Engineer: What surface does this nanobody cover?

Analyst: A patch of helices, strand and loops on a bacterial transcriptional repressor. Every structure and binding effect discussed here is computed, not measured.

Engineer: The target sequence is MNTDKLYKNALKGCRNTKHRQEIIETLKLFEVPATAEDIYAMFKYLKSSISMSTIYRNLEMLTDKGIVIKTIMMDDNKARYELNREVDKHYIICVKCNKIFPIDHCPIDKIDKNLLNSTGFEITGHKFEIYGYCPDCKKQKPE

The starting nanobody, numbered sequentially along its chain, is DVQLVESGGGLVQPGGSLRLSCAASESFFHLITMAWYRQGPGEQRELVAVITSRGSTKYADSVKGRFTISRDNAKNMVYLLMSNLRPEDTAVYYCNRLPPGPWGQGTQVTVSS

Predicted structure:
């Protein structure tokens, strides 16, 4: 709900196209970062005729405006996109099946803040990507 | 392997109702968006309904007001309550996450007099 206000402010002075709106609404449905191919496939399931080139063009513009966050993940080096919801979202990635899972809360809350403060740094941000074996893949892994 | 097991399909008369169920063995089910899709005879698979982890929903125009998607995060279940069924709702129905992973076998819904 607050994200709609942020998007309106960030798009101020930009021409708003139907395709741009559709991309934003589709991204609201994803709760993990999605490749441009995932987004394109979703539009096909919605019976849209949007082209892949139109999707890329809009994703790049939305990234430049800060509405979308673009991340290159180590599992396959593909760009993935998600809405900038102005809350920290973090993910765990299964190294066997490559599925991406959201984490319930920000891990920084568990880090000893006295340790961080001892560095003398003014902390302005963080990024967490956690990798491992999901429960299904762990059951198949011999110890 | 994540398994998706759809059930609850069958033969029903026009105007009737069915409730589809989807059992998902997906880890972290409560944090991901789930959806129902369908594929009619000779047609491509299409999105029917979406439900986010927080319960927000979206429906295809063809089913709005007739279908209701819901989920039970404690049981890892997704449901589709279909009301006022029409012959054009005849399809194999599938559940999946967004973005979709491997498909299950689906459940056949046939609306015929």

Does I32S/T33S gain or lose affinity?

Analyst: It gains predicted affinity and becomes the parent, the design that subsequent substitutions build on. In CDR1, Ile32 rested against target Pro102, whereas Ser32 only grazes target Glu31. Ser33 keeps threonine's hydrogen bonds to target Glu31 and the Leu29 backbone. These contacts don't explain the gain.

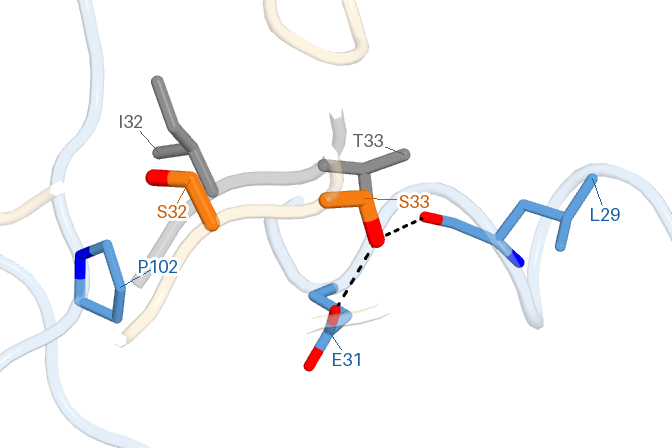
I32S/T33S near target Leu29, Glu31 and Pro102, with old side chains gray, new ones orange and target residues blue. Here and below, any dashes link polar atoms that lie close in one sampled model; the text counts only contacts that most of the models share.

Engineer: After S32N, does the binder attach better?

Analyst: No, about as before in the prediction, so the parent stays. Asn32 brushes target Val32 as well as Glu31, but its amide finds no hydrogen bond there.

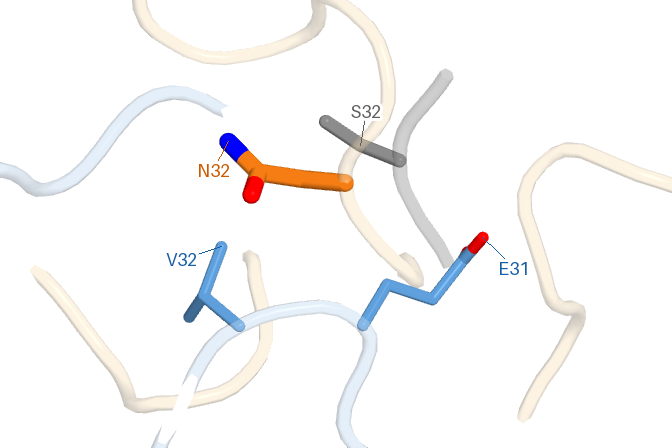
S32N beside target Glu31 and Val32.

Engineer: Would S32G/S33R make a stronger or weaker binder?

Analyst: Weaker, as modelled, and the pose changes. Gly32 hardly meets the target, and Arg33 loses serine's hydrogen bonds to target Leu29 and Glu31. Arginine may be too long here, though glycine could also loosen the loop.

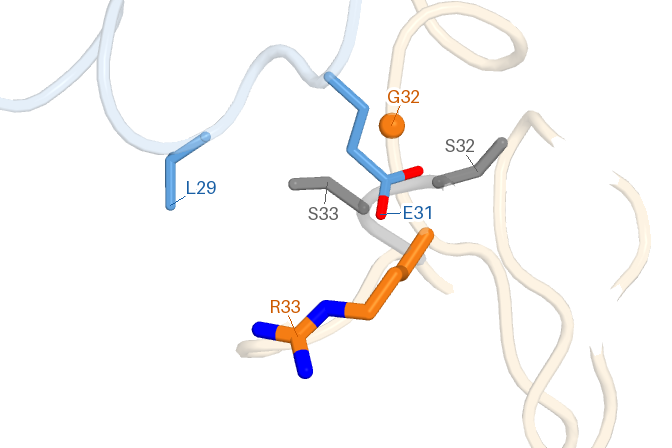
S32G/S33R beside target Leu29 and Glu31.

Engineer: Does L31D/P99L gain or lose affinity?

Analyst: Neither is predicted. Binder Leu31 lay against target Pro102, Ile103 and Asp104; Asp31 instead puts a negative charge near that aspartate. In CDR3, Leu99 covers target Phe30 and Asp38 as proline did.

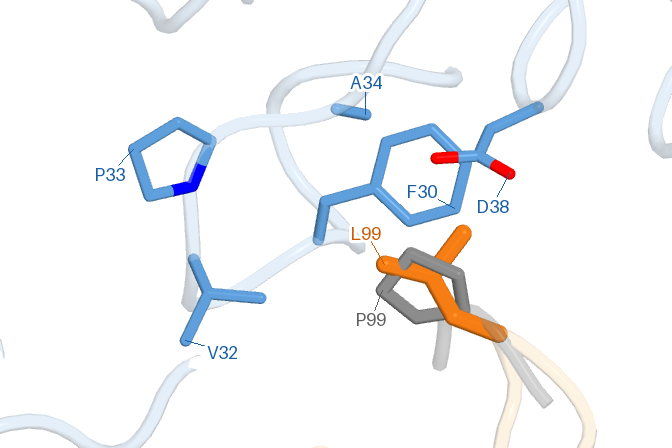
P99L with target Phe30 and Asp38.

Engineer: Does S33D improve attachment?

Analyst: No, it is expected to attach less well. Asp33 bonds to the backbone of target Glu31, but gives up serine's bonds to that glutamate's side chain and the target's Leu29 backbone. A carboxylate cannot donate hydrogen bonds as a hydroxyl does, which probably explains the loss.

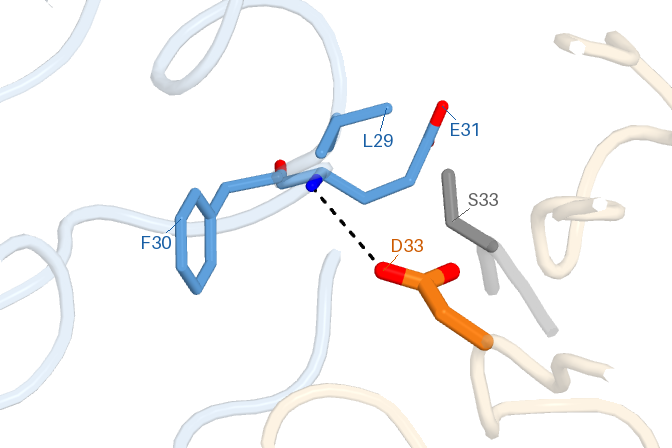
S33D with target Leu29, Phe30 and Glu31.

Engineer: Is the binder stronger or weaker with P99N?

Analyst: Stronger, by prediction, and this is the new parent. Proline simply leaned on target Phe30 and Asp38, while Asn99 hydrogen-bonds to target Asp38 and Lys99. The backbone of binder Pro100 also bonds to that lysine. An amide both donates and accepts, which plausibly suits these opposite charges.

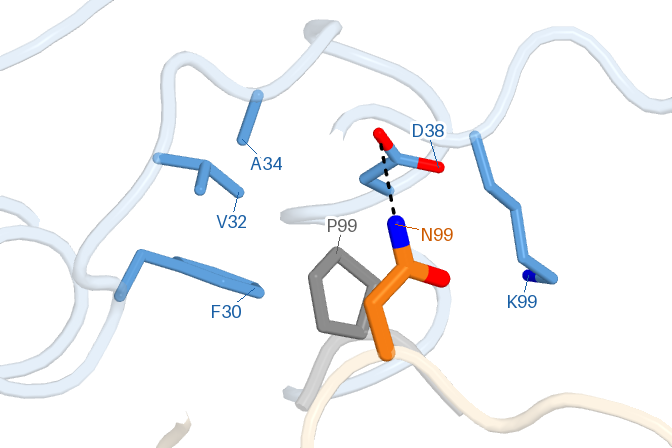
P99N among target Phe30, Asp38 and Lys99.

Engineer: Does S32A/N99R raise or lower affinity?

Analyst: Computed affinity is comparable, so Asn99 stays. Ala32, like serine, makes little contact. Arg99 replaces asparagine's hydrogen bonds with a salt bridge to target Asp38 and contact with target Phe30, apparently an even trade.

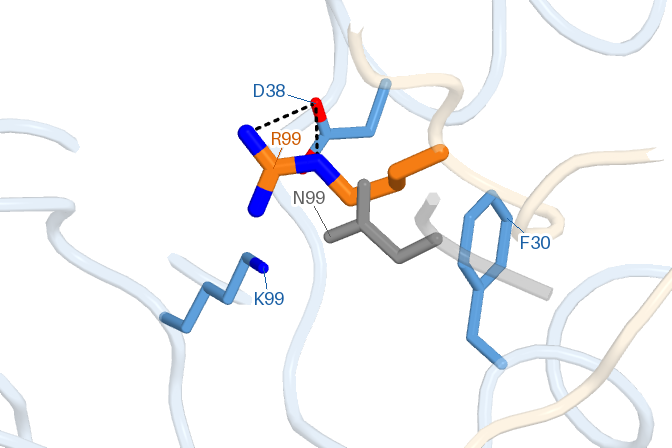
N99R among target Phe30, Asp38 and Lys99.

Engineer: Does it attach better after H30K/S33N/R97I?

Analyst: No, predicted attachment is far worse. In the parent, His30 skims target Asp104, Ser33 bonds to target Leu29 and Glu31, and Arg97 lies on target Phe101. The variant has no reliable placement, so its contacts are unknown and no single substitution can be blamed.

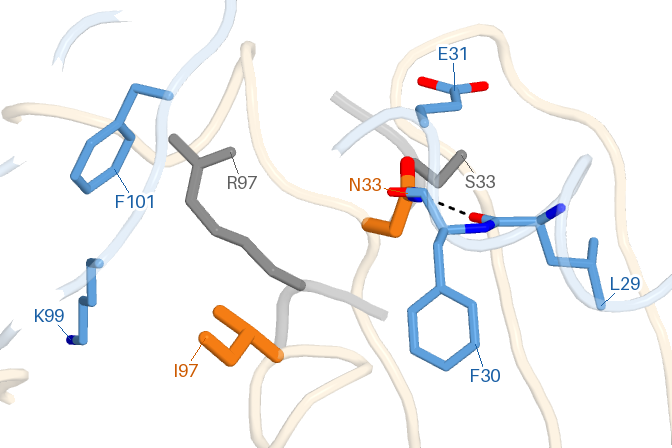
S33N and R97I with target Leu29, Glu31 and Phe101.

Engineer: Would you call S33L/S53R stronger or weaker?

Analyst: Far weaker in the prediction, with no dependable pose. Both serines, including Ser53 in CDR2, hydrogen-bond to target Glu31 in the parent. Bulky replacements lacking hydroxyls probably dismantle that arrangement, even though arginine offers a complementary charge.

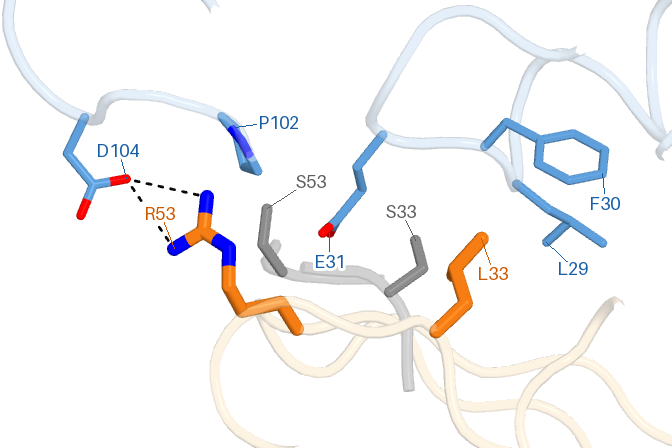
S33L/S53R around target Leu29, Phe30 and Glu31.

Engineer: What happens to affinity with S32V/L98A?

Analyst: It is predicted to fall sharply. Leu98 in CDR3 nestled against target Leu29, Phe30 and Met42, whereas alanine holds no steady contact. The binder shifts, with Val32 now against target Leu29 and Phe30. Losing leucine's hydrophobic bulk is a likely cause, though this step doesn't isolate it.

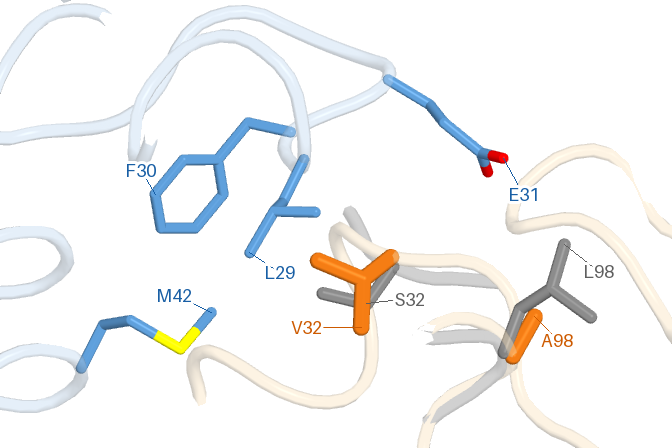
S32V/L98A with target Leu29, Phe30 and Met42, the old binder overlaid on the new pose.

Engineer: Does F28L help it attach?

Analyst: No, modelled attachment is much the same, and the parent stays. In CDR1, Phe28 touched target Ile92, Phe101 and Pro102; leucine keeps Phe101 and reaches target Pro135. Binder Glu26 and Ser27 gain polar contacts while binder Pro100 loses one, perhaps balancing out.

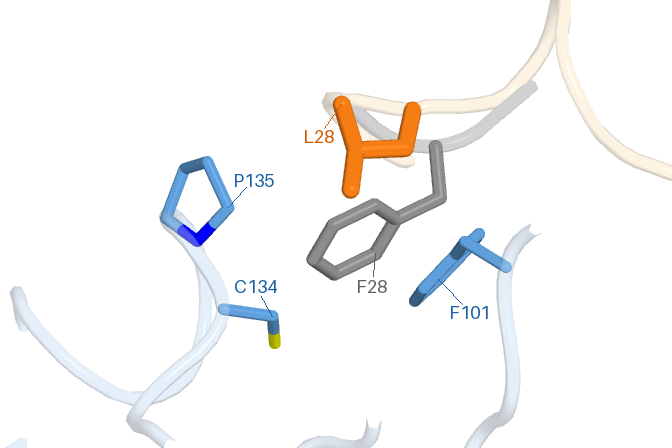
F28L with target Phe101 and Pro135, the old binder overlaid on the new pose.

Engineer: Stronger or weaker with L31F/L98E/P102A?

Analyst: Much weaker, as computed, and it cannot be placed with confidence. Binder Leu31 had covered target Pro102 through Asp104, and the binder's own Pro102 met target Asp136. Glu98 would bring charge to leucine's hydrophobic patch, a plausible but unisolated cause.

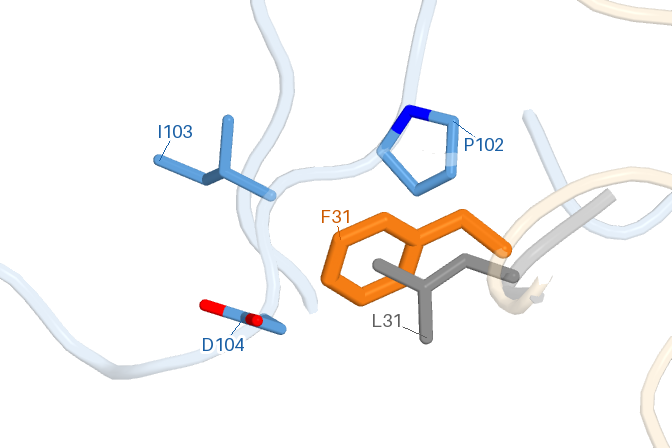
L31F with target Pro102, Ile103 and Asp104, the variant overlaid on the earlier pose.

Engineer: Does F28E/N99R gain or lose affinity?

Analyst: Neither, by prediction. Glu28 retains phenylalanine's contact with target Phe101 but sits near the like-charged target Asp136. Arg99 swaps asparagine's bonds for a salt bridge to target Asp38 and a bond to the target's Pro33 backbone, which may compensate.

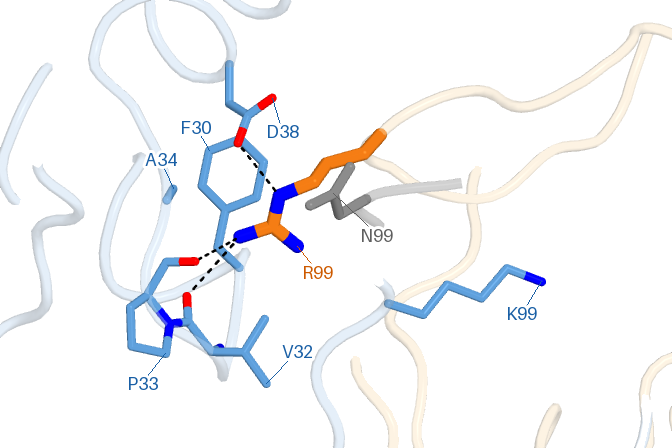
N99R with target Phe30, Pro33 and Asp38.

Engineer: Is attachment better after S32N/T52S?

Analyst: No, it is predicted to be poorer. Asn32 remains peripheral, and Ser52 in CDR2 meets target Leu29 as threonine did. The cost may arise elsewhere: binder Phe28 leaves target Ile92 and Phe101, while binder Arg54 and Arg97 approach positive target residues.

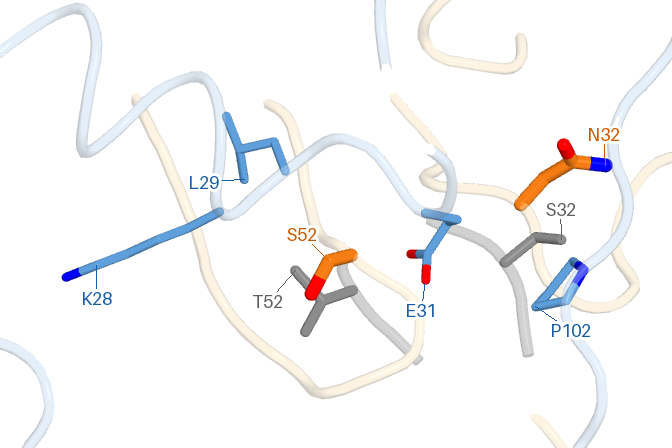
S32N/T52S near target Leu29 and Glu31.

Engineer: Would L31S/R54K/S56T be stronger or weaker?

Analyst: Neither; expected binding matches the parent's. Ser31 keeps target Pro102 but loses leucine's reach to target Ile103 and Asp104, suggesting those contacts are dispensable. CDR2 positions 54 and 56 have no stable target contact before or after.

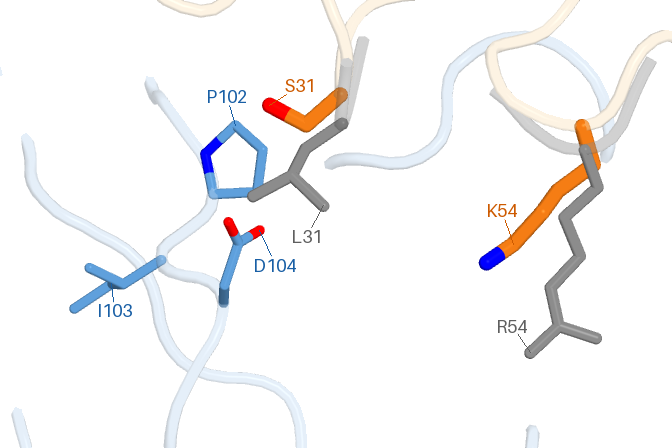
L31S and R54K with target Pro102, Ile103 and Asp104.

Engineer: Does F28L/K58M/N99T gain or lose affinity?

Analyst: It gains predicted affinity and becomes the parent. Leu28 again settles against target Phe101 and Pro135, while binder Glu26 pairs with target Lys99 and binder Ser27 bonds to target Asp136. Thr99 exchanges asparagine's hydrogen bonds for packing against target Phe30 and Asp38. In CDR2, Met58 touches target Leu29 and Leu46 as lysine did, and being uncharged may suit them better. F28L alone was neutral, but the credit cannot be divided further.

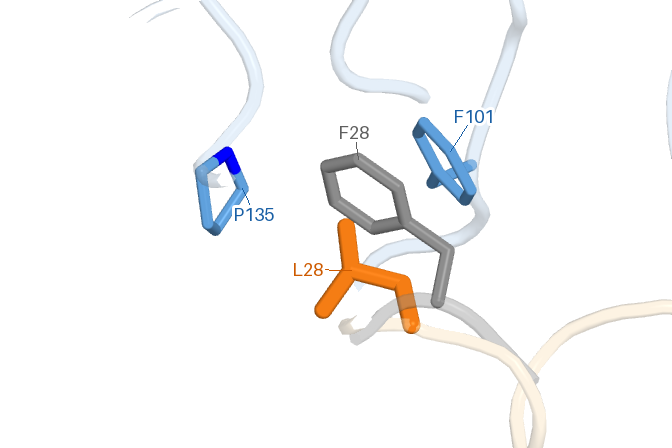
F28L beside target Phe101 and Pro135, the old binder overlaid on the new pose.

Engineer: Does it attach better after L28G/S32H/M58T?

Analyst: No, far less well in the prediction. Gly28 surrenders most of leucine's contact, and Thr58 keeps target Leu29 but loses Leu46. The formerly peripheral position 32, now histidine, meets target Lys99 and bonds to the target's Ile100 backbone, seemingly without repaying the lost hydrophobic packing.

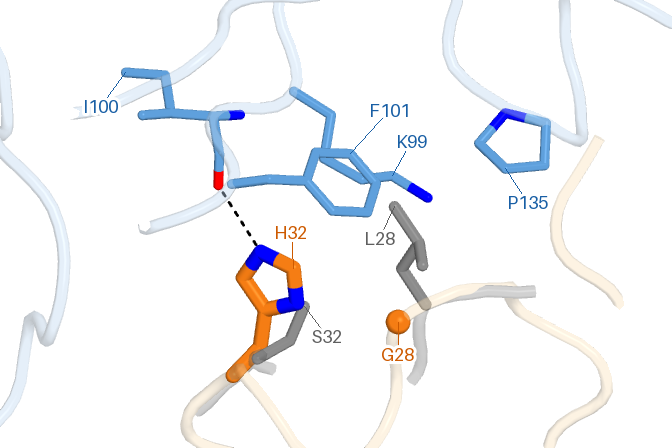
L28G and S32H with target Lys99, Ile100, Phe101 and Pro135.

Engineer: Is R54K stronger or weaker?

Analyst: Neither, as modelled, so arginine stays. Both side chains merely graze target Glu31 and carry the same charge.

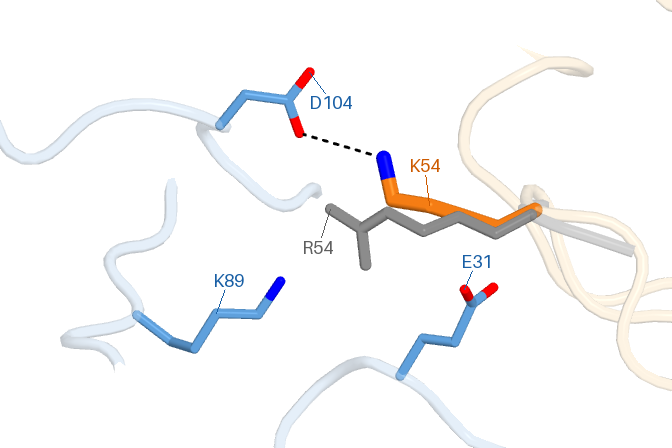
R54K with target Glu31, Lys89 and Asp104.

Engineer: Which design is best overall?

Analyst: The one carrying F28L/I32S/T33S/K58M/P99T. It is predicted to bind far better than the start, with a confidently modelled interface. Its sequence is DVQLVESGGGLVQPGGSLRLSCAASESLFHLSSMAWYRQGPGEQRELVAVITSRGSTMYADSVKGRFTISRDNAKNMVYLLMSNLRPEDTAVYYCNRLTPGPWGQGTQVTVSS

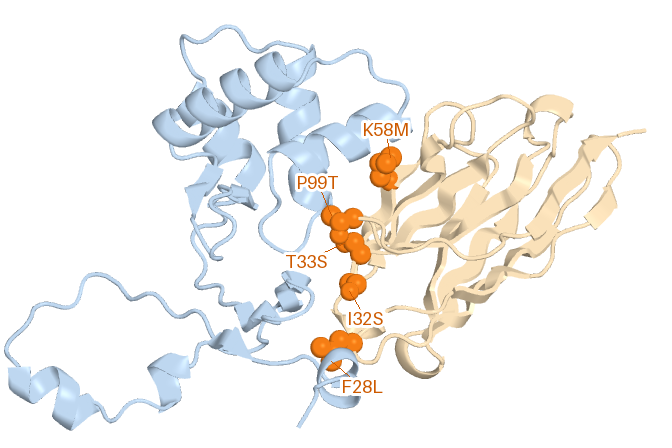
The final complex, with the target pale blue, the binder pale orange and side chains that differ from the start as orange spheres.

Engineer: What does this target want from a binder?

Analyst: The predictions favor small hydroxyl side chains at binder positions 33 and 53, bonding to target Glu31, and leucine at 98 against target Leu29, Phe30 and Met42. Hydrophobic residues suit binder positions 28 and 58, though 28 tolerates glutamate in one combination. The unchanged framework residues Tyr37, Arg45 and Leu47 cover target Tyr45.

Binder position 99 accepts several side chains facing target Asp38, with asparagine preferred to proline and threonine in the best design. Positions 31 and 54 appear more forgiving. The predictions argue against bulk or charge at 33, shrinking or charging 98, and trimming 28 and 58 together, although most of those warnings rest on combined substitutions.